# Nanobody design against Clostridium SecB

The target is the protein-export chaperone SecB from Clostridium, possibly a single domain of it. The binding site centres on a β-strand and nearby loops that mix hydrophobic and acidic residues. The binder is a 126-residue nanobody (VHH).

Target sequence: MSSTSIDKKIYSNLIDGLKIQNIYLNDLKLTNVNREIKGNSLSVKLDCKLDKIRNIKEKDGILEVFPNFSIQAFSDEDVLQVAFNIDIQFYIRYNIKNLADFEKIYIDTFINQNIPLNIWPYLREIISSLSTRIGFPALVIDPFTIKR

Starting nanobody: QVQLQESGGGLVQAGGSLRLSCAASGNISSIKHMGWYRQAPGKERELVASIKRDGSANYADSVKGRFTISRDNAKNTVYLQMNSLKPEDTAVYYCAALPRRRGPNTVVDGDLFQYWGQGTQVTVSS

Predicted complex (target, then binder):
């Protein structure tokens, strides 16, 4: 019927056969640190650019993805001024049982919904630790919620 | 919940002036900043001015010296006085509000300002 509709039982089977093999940091840029910013309160804009670069070895049940996140921190006192930027790319390797049996719509759904969920704790830690290392308050991003 | 209503847009000749108004209603005590964005055809929305509750204002470089943001706290209304208007100022102007938040102020895949008006058209003819 609808091409955007998925069978929840089929999706549950994908998740049941899922293992995360690796989560690695692949690229990191911290730029535009502004030492003239006054005040310690920050507002953060986080853009999730789920990287469509993927390597799928269906016979081996392997899915590799490179999600990208762009973080802009702004002074709450001067919301037109950037305090710093962080750009982060992760590498994630999944093993998915019977990967070749799933239609593309299930793989795309997994990428858009589960990959951010899996990576969020790592993203949170890196943002917080980098923020304090450069002399700003620790930034702790909110829990991830599924978009749509 | 905060509702924002813009007014004052219209057609004006280059060099002219317009004054936009934005009336806020609802849970207005939660608002930390108010501001004006604009979006020209085919361009991304940009923040041009913001104002705190205490009246402190900030401006984008493109409008400094020509635009003035102000507020009337008794009326819960924010104004944008636009002087020396240029054709490149033609855009839909949006009033926006940034609420005070508990905990980290993080926006995912969105704009920092959370509440938006419906927009008012400003057209500056040459």
């Amino acid at each position: 019927m609808s091409s955007t509709s998925i069978d929840k039982k089929i999706y549950s089977n994908l998740i049941d056969g899922l293992k995360i093999q690796n989560i690695y940091l692949n690229d990191l840029k911290l730029t535009n640190v502004n030492r003239e910013i006054k005040g310690n309160s920050l507002s953060v804009k986080l853009d999730c650019k789920l990287d469509k670069i993927r390597n799928i070895k269906e016979k081996d049940g392997i899915l590799e993805v490179f999600p990208n996140f762009s973080i802009q921190a702004f002074s709450d006192e001067d919301v037109l001024q950037v305090a710093f930027n962080i750009d982060i790319q992760f590498y994630i390797r999944y093993n998915i049982k019977n990967l070749a049996d799933f239609e593309k719509i299930y793989i795309d759904t997994f990428i858009n919904q589960n990959i951010p969920l899996n990576i969020w704790p790592y993203l949170r830690e890196i943002i917080s630790s980098l923020s304090t290392r450069i002399g700003f308050p620790a930034l702790v991003i909110d829990p991830f919620t599924i978009k749509r | 919940q905060v509702q924002l209503q813009e007014s004052g847009g219209g057609l004006v000749q280059a060099g002219g002036s317009l004054r936009l108004s934005c009336a806020a209603s609802g849970n207005i005590s939660s608002i930390k900043h108010m501001g004006w964005y604009r979006q020209a055809p085919g361009k991304e929305r940009e923040l041009v001015a913001s104002i705190k509750r205490d009246g402190s204002a900030n401006y984008a470089d493109s409008v400094k010296g020509r635009f003035t943001i102000s507020r009337d706290n008794a009326k819960n209304t924010v104004y944008l006085q636009m002087n020396s208007l240029k054709p490149e100022d033609t855009a839909v102007y949006y009033c926006a509000a940034l609420p005070r938040r508990r905990g980290p102020n993080t926006v995912v895949d969105g704009d920092l300002f959370q509440y938006w008006g419906q927009g008012t058209q400003v057209t500056v003819s040459s």

All complexes here are modelled, and all binding outcomes are predicted from them rather than measured. Numbering is sequential along each chain, not an antibody scheme.

Initially, the nanobody's CDR3 pairs its backbone with target Val44 and Leu46, while its Lys32 and Lys52 form salt bridges with target Asp76 and Glu77. Each design is compared with the parent sequence, meaning the best so far. Residues belong to the nanobody unless marked as the target's.

## 1. G103R

The G103R change seems to help predicted binding greatly. In CDR3, Gly103 has no stable contact, whereas the long, positive arginine forms a salt bridge with target Asp142. Lys32 gains another with target Glu77.

The loop also resettles: Asn105 leaves target Ser43 and Val44 for target Leu42 and Pro137, and Val108 and Gly110 now pair with the strand. G103R joins the parent sequence.

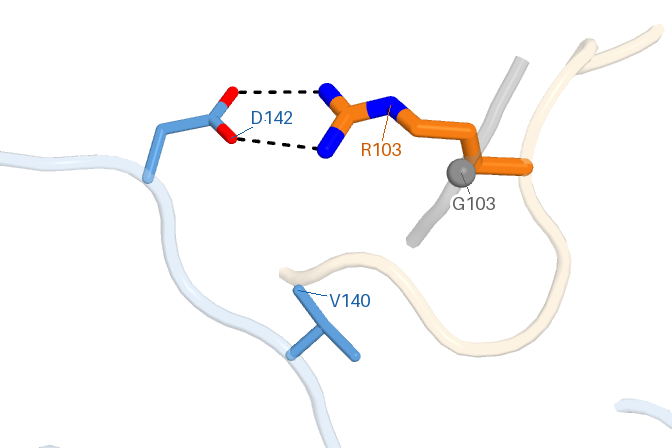
G103R near target Val140 and Asp142, with the old side chain gray, the new one orange and target residues blue. These views use one predicted model apiece and draw its polar contacts as dashes; only those that persist from model to model count as bonds in the text.

## 2. R103H+T106S+G110D

Basically, R103H+T106S+G110D pushes predicted binding sharply downward, leaving no reliable pose. Histidine, mostly neutral, probably cannot keep the salt bridge to target Asp142. Aspartate adds bulk and charge where Gly110 hydrogen-bonds to the backbone of target Leu46, while Thr106 only grazes the target. The three CDR3 effects cannot be separated.

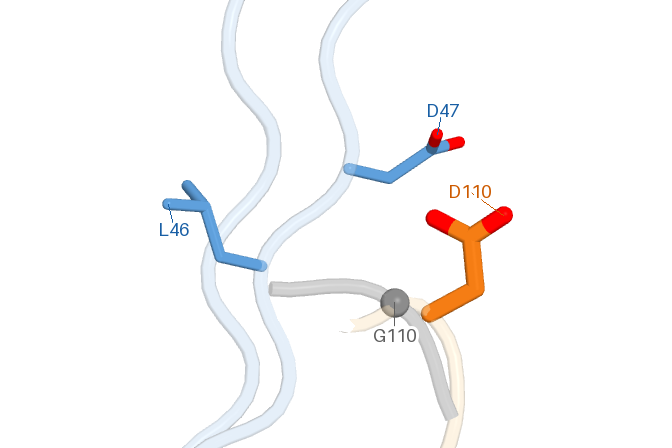
G110D beside target Leu46 and Asp47.

## 3. H33K+N105V+V107D

From what the model says, H33K+N105V+V107D likely diminishes binding severely. No convincing complex forms. In the parent sequence, Val107 nestles among target Val44, Leu46, Leu139 and Ile141, a hydrophobic patch where burying aspartate should be costly. His33 and Asn105 hydrogen-bond to the target backbone at Asp76 and Leu42 respectively, so their replacement may also contribute.

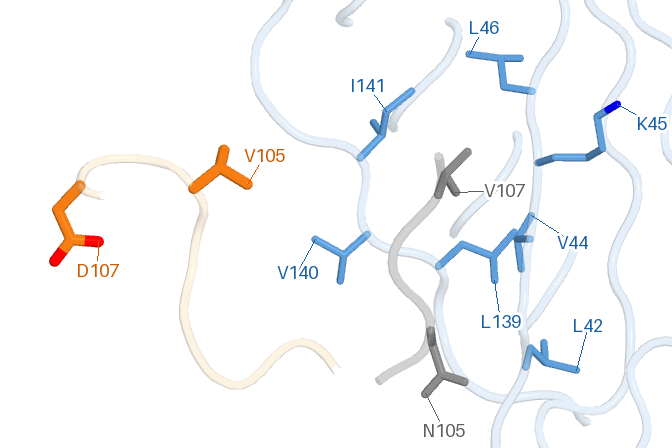
V107D and N105V overlaid on the parent's pose, near target Leu42, Val44, Leu46, Leu139 and Ile141.

## 4. G110I

The G110I variant is predicted to bind the target far worse. Gly110 makes a backbone hydrogen bond with target Leu46, and with isoleucine there the nanobody cannot be placed reliably. A branched side chain may block the close approach, or disfavour a backbone shape that glycine adopts easily.

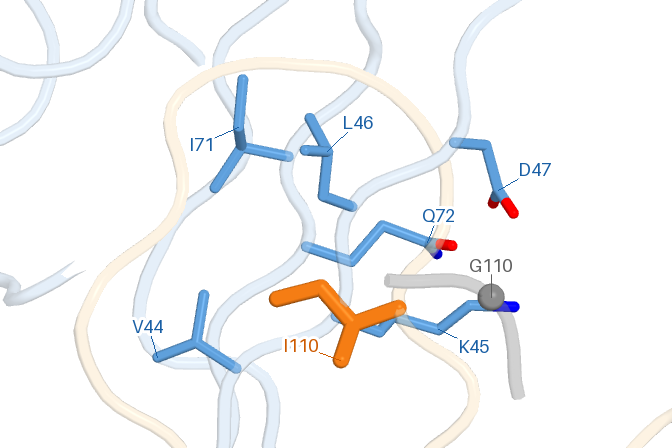
G110I overlaid on the parent's pose, near target Val44 to Asp47, Ile71 and Gln72.

## 5. N105L

The N105L change seems to hurt predicted binding. Asn105 in CDR3 hydrogen-bonds to the target backbone at Leu42 and Val140 and rests against target Pro137. Leucine instead makes a backbone bond with target Val44.

Thr106 gains contacts with target Ile141 and Asp142, but Arg103 and Lys32 lose their salt bridges to target Asp142 and Asp76. Asparagine's polar amide may therefore help position the loop.

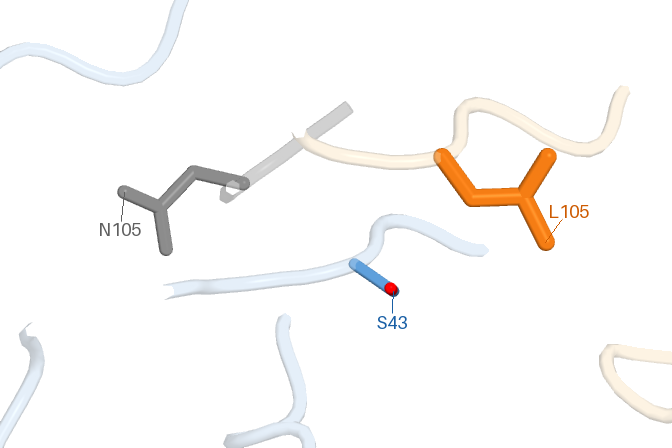
N105L near target Ser43, with the parent overlaid on the new pose.

## 6. P104V+D109H+G110R

Basically, P104V+D109H+G110R drives modelled binding steeply downward, with no dependable pose. Pro104 and Asp109 only brush target Ser41 and Leu46 respectively. A bulky arginine at Gly110 is the natural suspect given G110I, although this design does not isolate it.

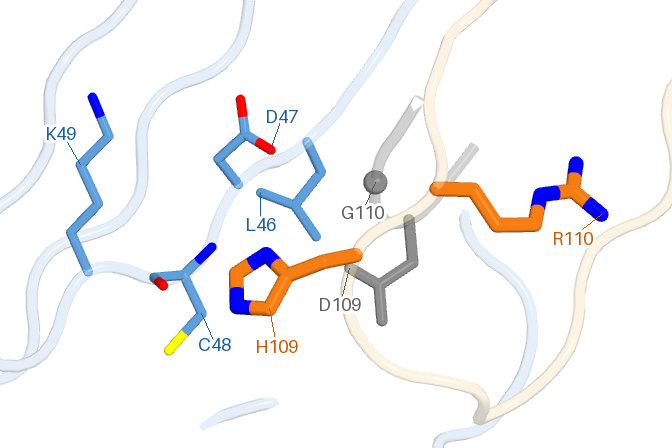
G110R and D109H overlaid on the parent's pose, near target Leu46 to Lys49.

## 7. S50E

According to the model, S50E likely weakens binding greatly. Ser50 in CDR2 lightly touches target Val79 and Leu80, and the variant finds no settled placement. Glutamate may be too large here, and its charge would suit neither those hydrophobic residues nor nearby target Asp78.

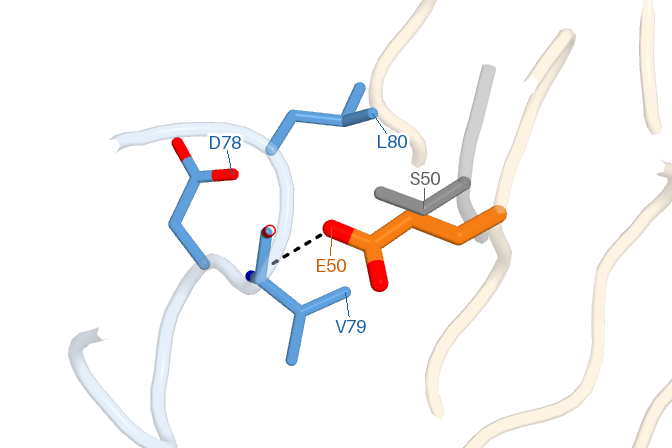
S50E beside target Asp78, Val79 and Leu80.

## 8. S50F+Y59K+G110P

The S50F+Y59K+G110P variant is expected to bind far worse, and its pose is unresolved. In CDR2, Ser50 and Tyr59 both skim target Leu80, so the mutations bring bulk and charge to that edge. Proline restricts the backbone and removes its amide hydrogen where Gly110 pairs with target Leu46. Any of these could contribute.

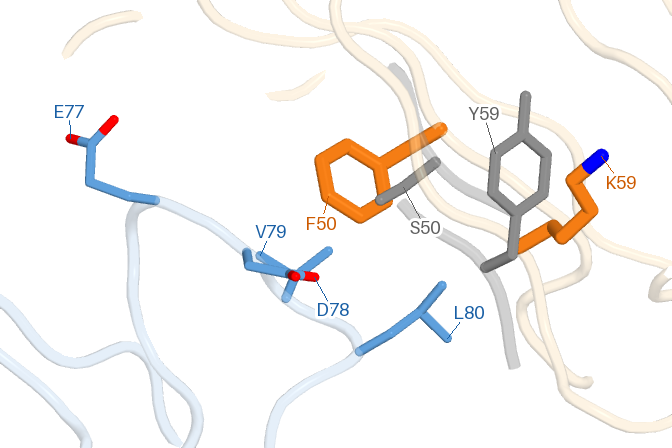
S50F and Y59K beside target Glu77 to Leu80.

## 9. K32F+S50T+L98A

The K32F+S50T+L98A change seems to hurt badly in the model, which yields no trustworthy complex. Phenylalanine in CDR1 cannot replace the salt bridges from Lys32 to target Asp76 and Glu77. Ser50 and Leu98 have only marginal target contacts, though shortening Leu98 might remove support for CDR3.

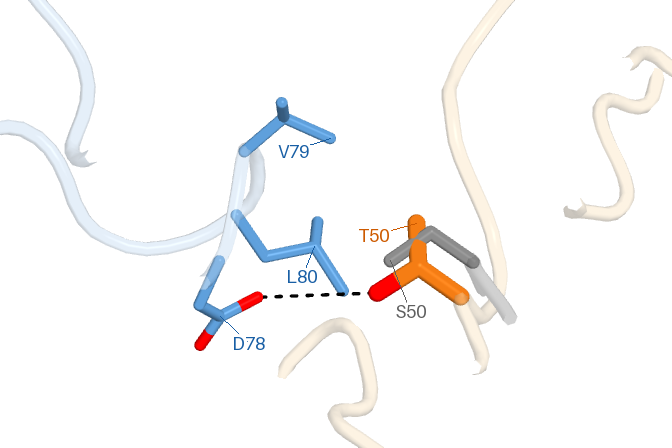
S50T, one of the three mutations, beside target Asp78, Val79 and Leu80.

## 10. S50T

Basically, S50T leaves predicted binding about where it was. Threonine, small and polar like serine, keeps the faint contacts with target Val79 and Leu80 and also grazes target Asp78. His33 and Leu112 lose their packing against target Val79.

S50T is not kept. Its neutrality suggests that design 9 suffers from K32F, L98A or the combination.

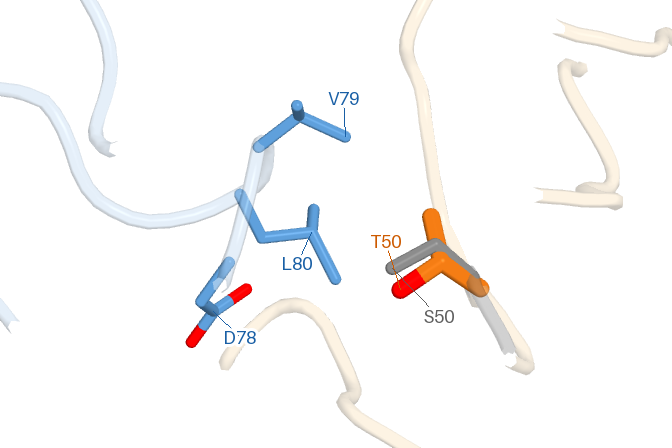
S50T alone beside target Asp78, Val79 and Leu80.

## 11. V108Y

From what the model says, V108Y likely enhances binding. Tyrosine keeps valine's backbone hydrogen bonds with target Val44 and Leu46, and both residue types suit β-strands.

The gains lie elsewhere in CDR3: Arg102 bonds to the backbone of target Val44, while Asn105 meets target Ser41 and adds backbone pairing with target Leu42. Lys32 loses its salt bridge to target Glu77. Tyrosine may help indirectly by reseating the loop. The parent sequence becomes G103R+V108Y.

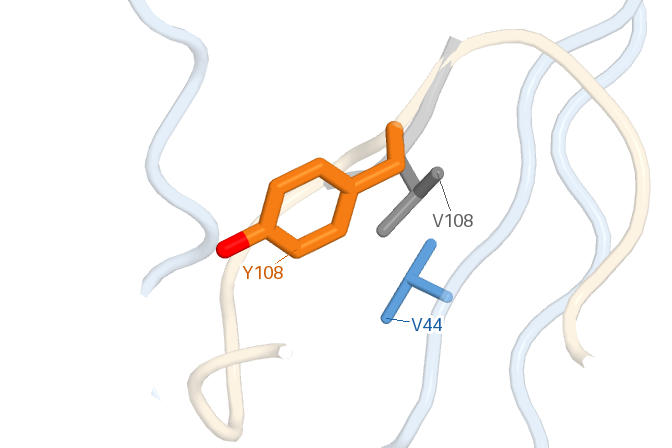
V108Y beside target Val44.

## 12. H33N+V107I+L112E

The H33N+V107I+L112E variant is computed to bind far worse, with no credible pose. Leu112 in CDR3 lies against target Ser43, Val44, Lys45 and Phe74, packing that a charged glutamate probably cannot reproduce. Isoleucine may overfill the hydrophobic site of Val107, which now includes target Ile127. Asparagine may also miss the bond from His33 to the backbone of target Asp76.

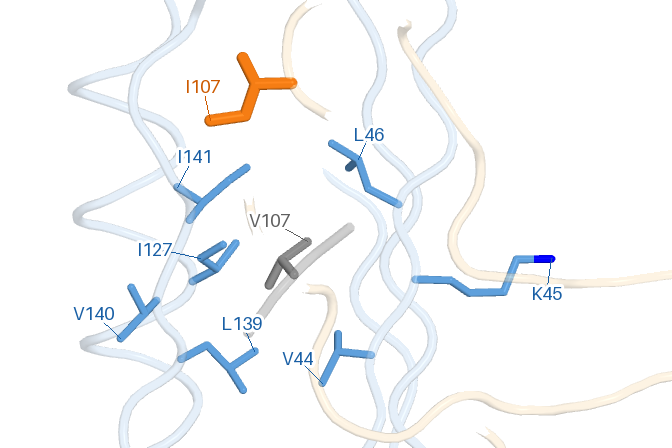
V107I overlaid on the parent's pose, among target Val44, Leu46, Ile127, Leu139 and Ile141.

## 13. K52N+Y59F+G110Y

The K52N+Y59F+G110Y change seems to damage predicted binding heavily, and no clear pose emerges. K52N removes the charge that pairs with target Glu77, and Y59F removes a hydroxyl from a residue that just reaches target Leu80. G110Y puts a large ring at the backbone contact with target Leu46, plausibly repeating the problem of G110I.

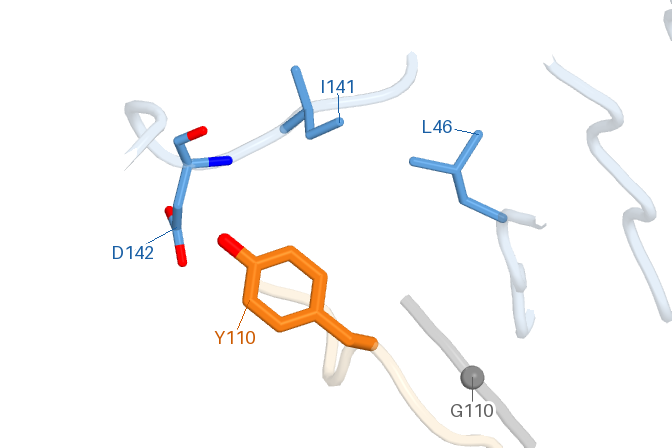
G110Y overlaid on the parent's pose, near target Leu46, Ile141 and Asp142.

## 14. K52N+R101S+D109P

Basically, K52N+R101S+D109P pushes predicted binding upward. Position 52 trades its salt bridge with target Glu77 for a hydrogen bond to that residue's backbone. Asn58 joins it there, giving up target Lys38. Position 101 has no lasting contact before or after.

Pro109 brushes target Leu46 as aspartate does, but may stiffen CDR3 and relieve repulsion from target Asp47. No single mutation can be credited, and all three enter the parent sequence.

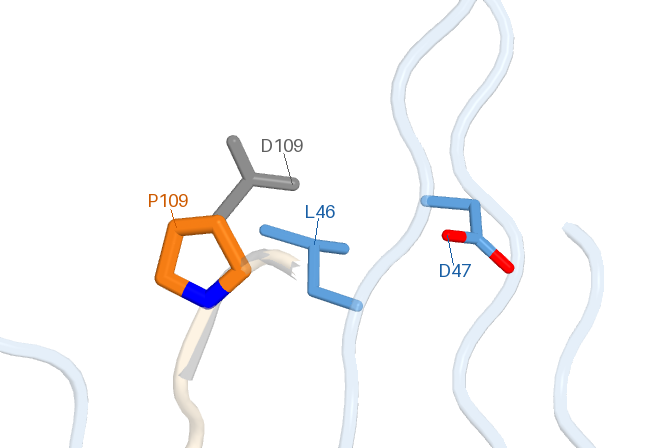
D109P beside target Leu46 and Asp47.

## 15. G110P

According to the model, G110P likely diminishes binding drastically. The parent's backbone bond to target Leu46 gives way to an uncertain pose. Proline alone is enough to do this, consistent with a need for glycine's small size or flexibility.

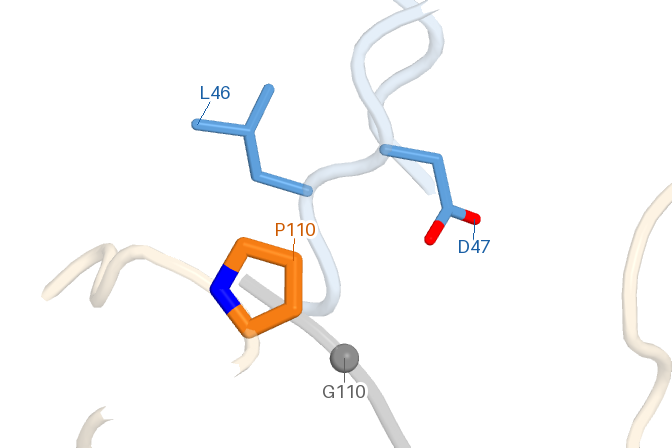
G110P beside target Leu46 and Asp47.

## 16. G110S

The G110S variant is predicted to bind far worse. It still docks, but serine loses the backbone bond to target Leu46 and merely grazes that residue and target Lys45. Asn105 also loses its packing against target Ser41, as does Val107 against target Ile127. Even a small side chain here appears to unseat the loop.

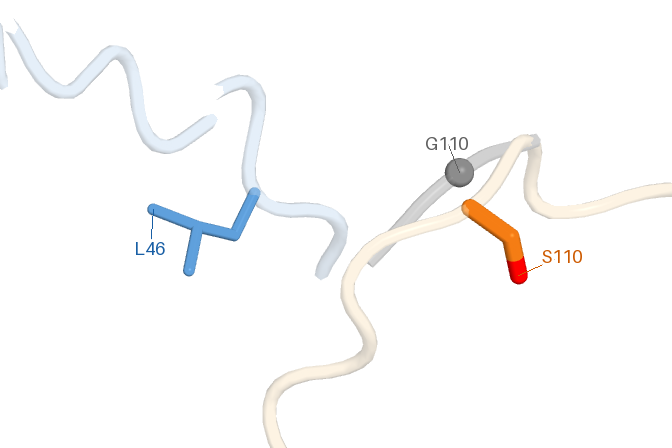
G110S beside target Leu46.

## Final design

The best overall is design 14, carrying K52N+R101S+G103R+V108Y+D109P. It is predicted to bind far better than the starting nanobody, with a confidently modelled interface.

Final sequence: QVQLQESGGGLVQAGGSLRLSCAASGNISSIKHMGWYRQAPGKERELVASINRDGSANYADSVKGRFTISRDNAKNTVYLQMNSLKPEDTAVYYCAALPRSRRPNTVYPGDLFQYWGQGTQVTVSS

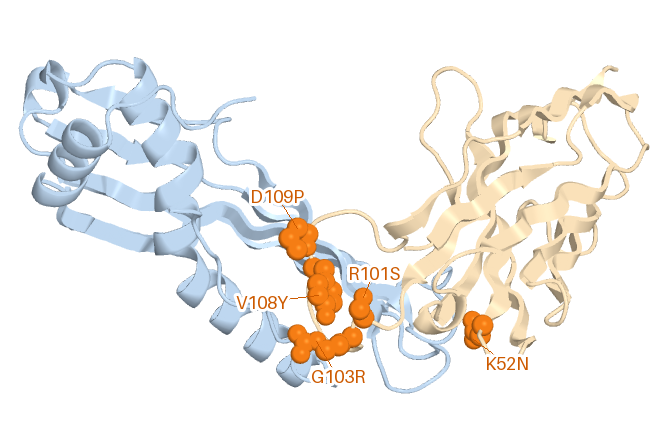
The final complex, with the target pale blue, the nanobody pale orange and side chains that differ from the start as orange spheres.

## What this target wants

The predictions favour a CDR3 that pairs its backbone with target Leu42, Val44, Leu46 and Val140. Single mutations support arginine at 103 facing target Asp142, asparagine over leucine at 105, tyrosine over valine at 108 and, most consistently, glycine at 110.

The models also favour hydrophobic Val107 and Leu112 for packing, with Lys32 and His33 engaging target Asp76, although these positions are changed only in combinations. Asn52, Ser101 and Pro109 are likewise supported only as a group.

The changes to avoid, on these predictions, are any replacement of Gly110, large or acidic residues at 50 (where serine or threonine fits), and probably negative charge at 107 or 112.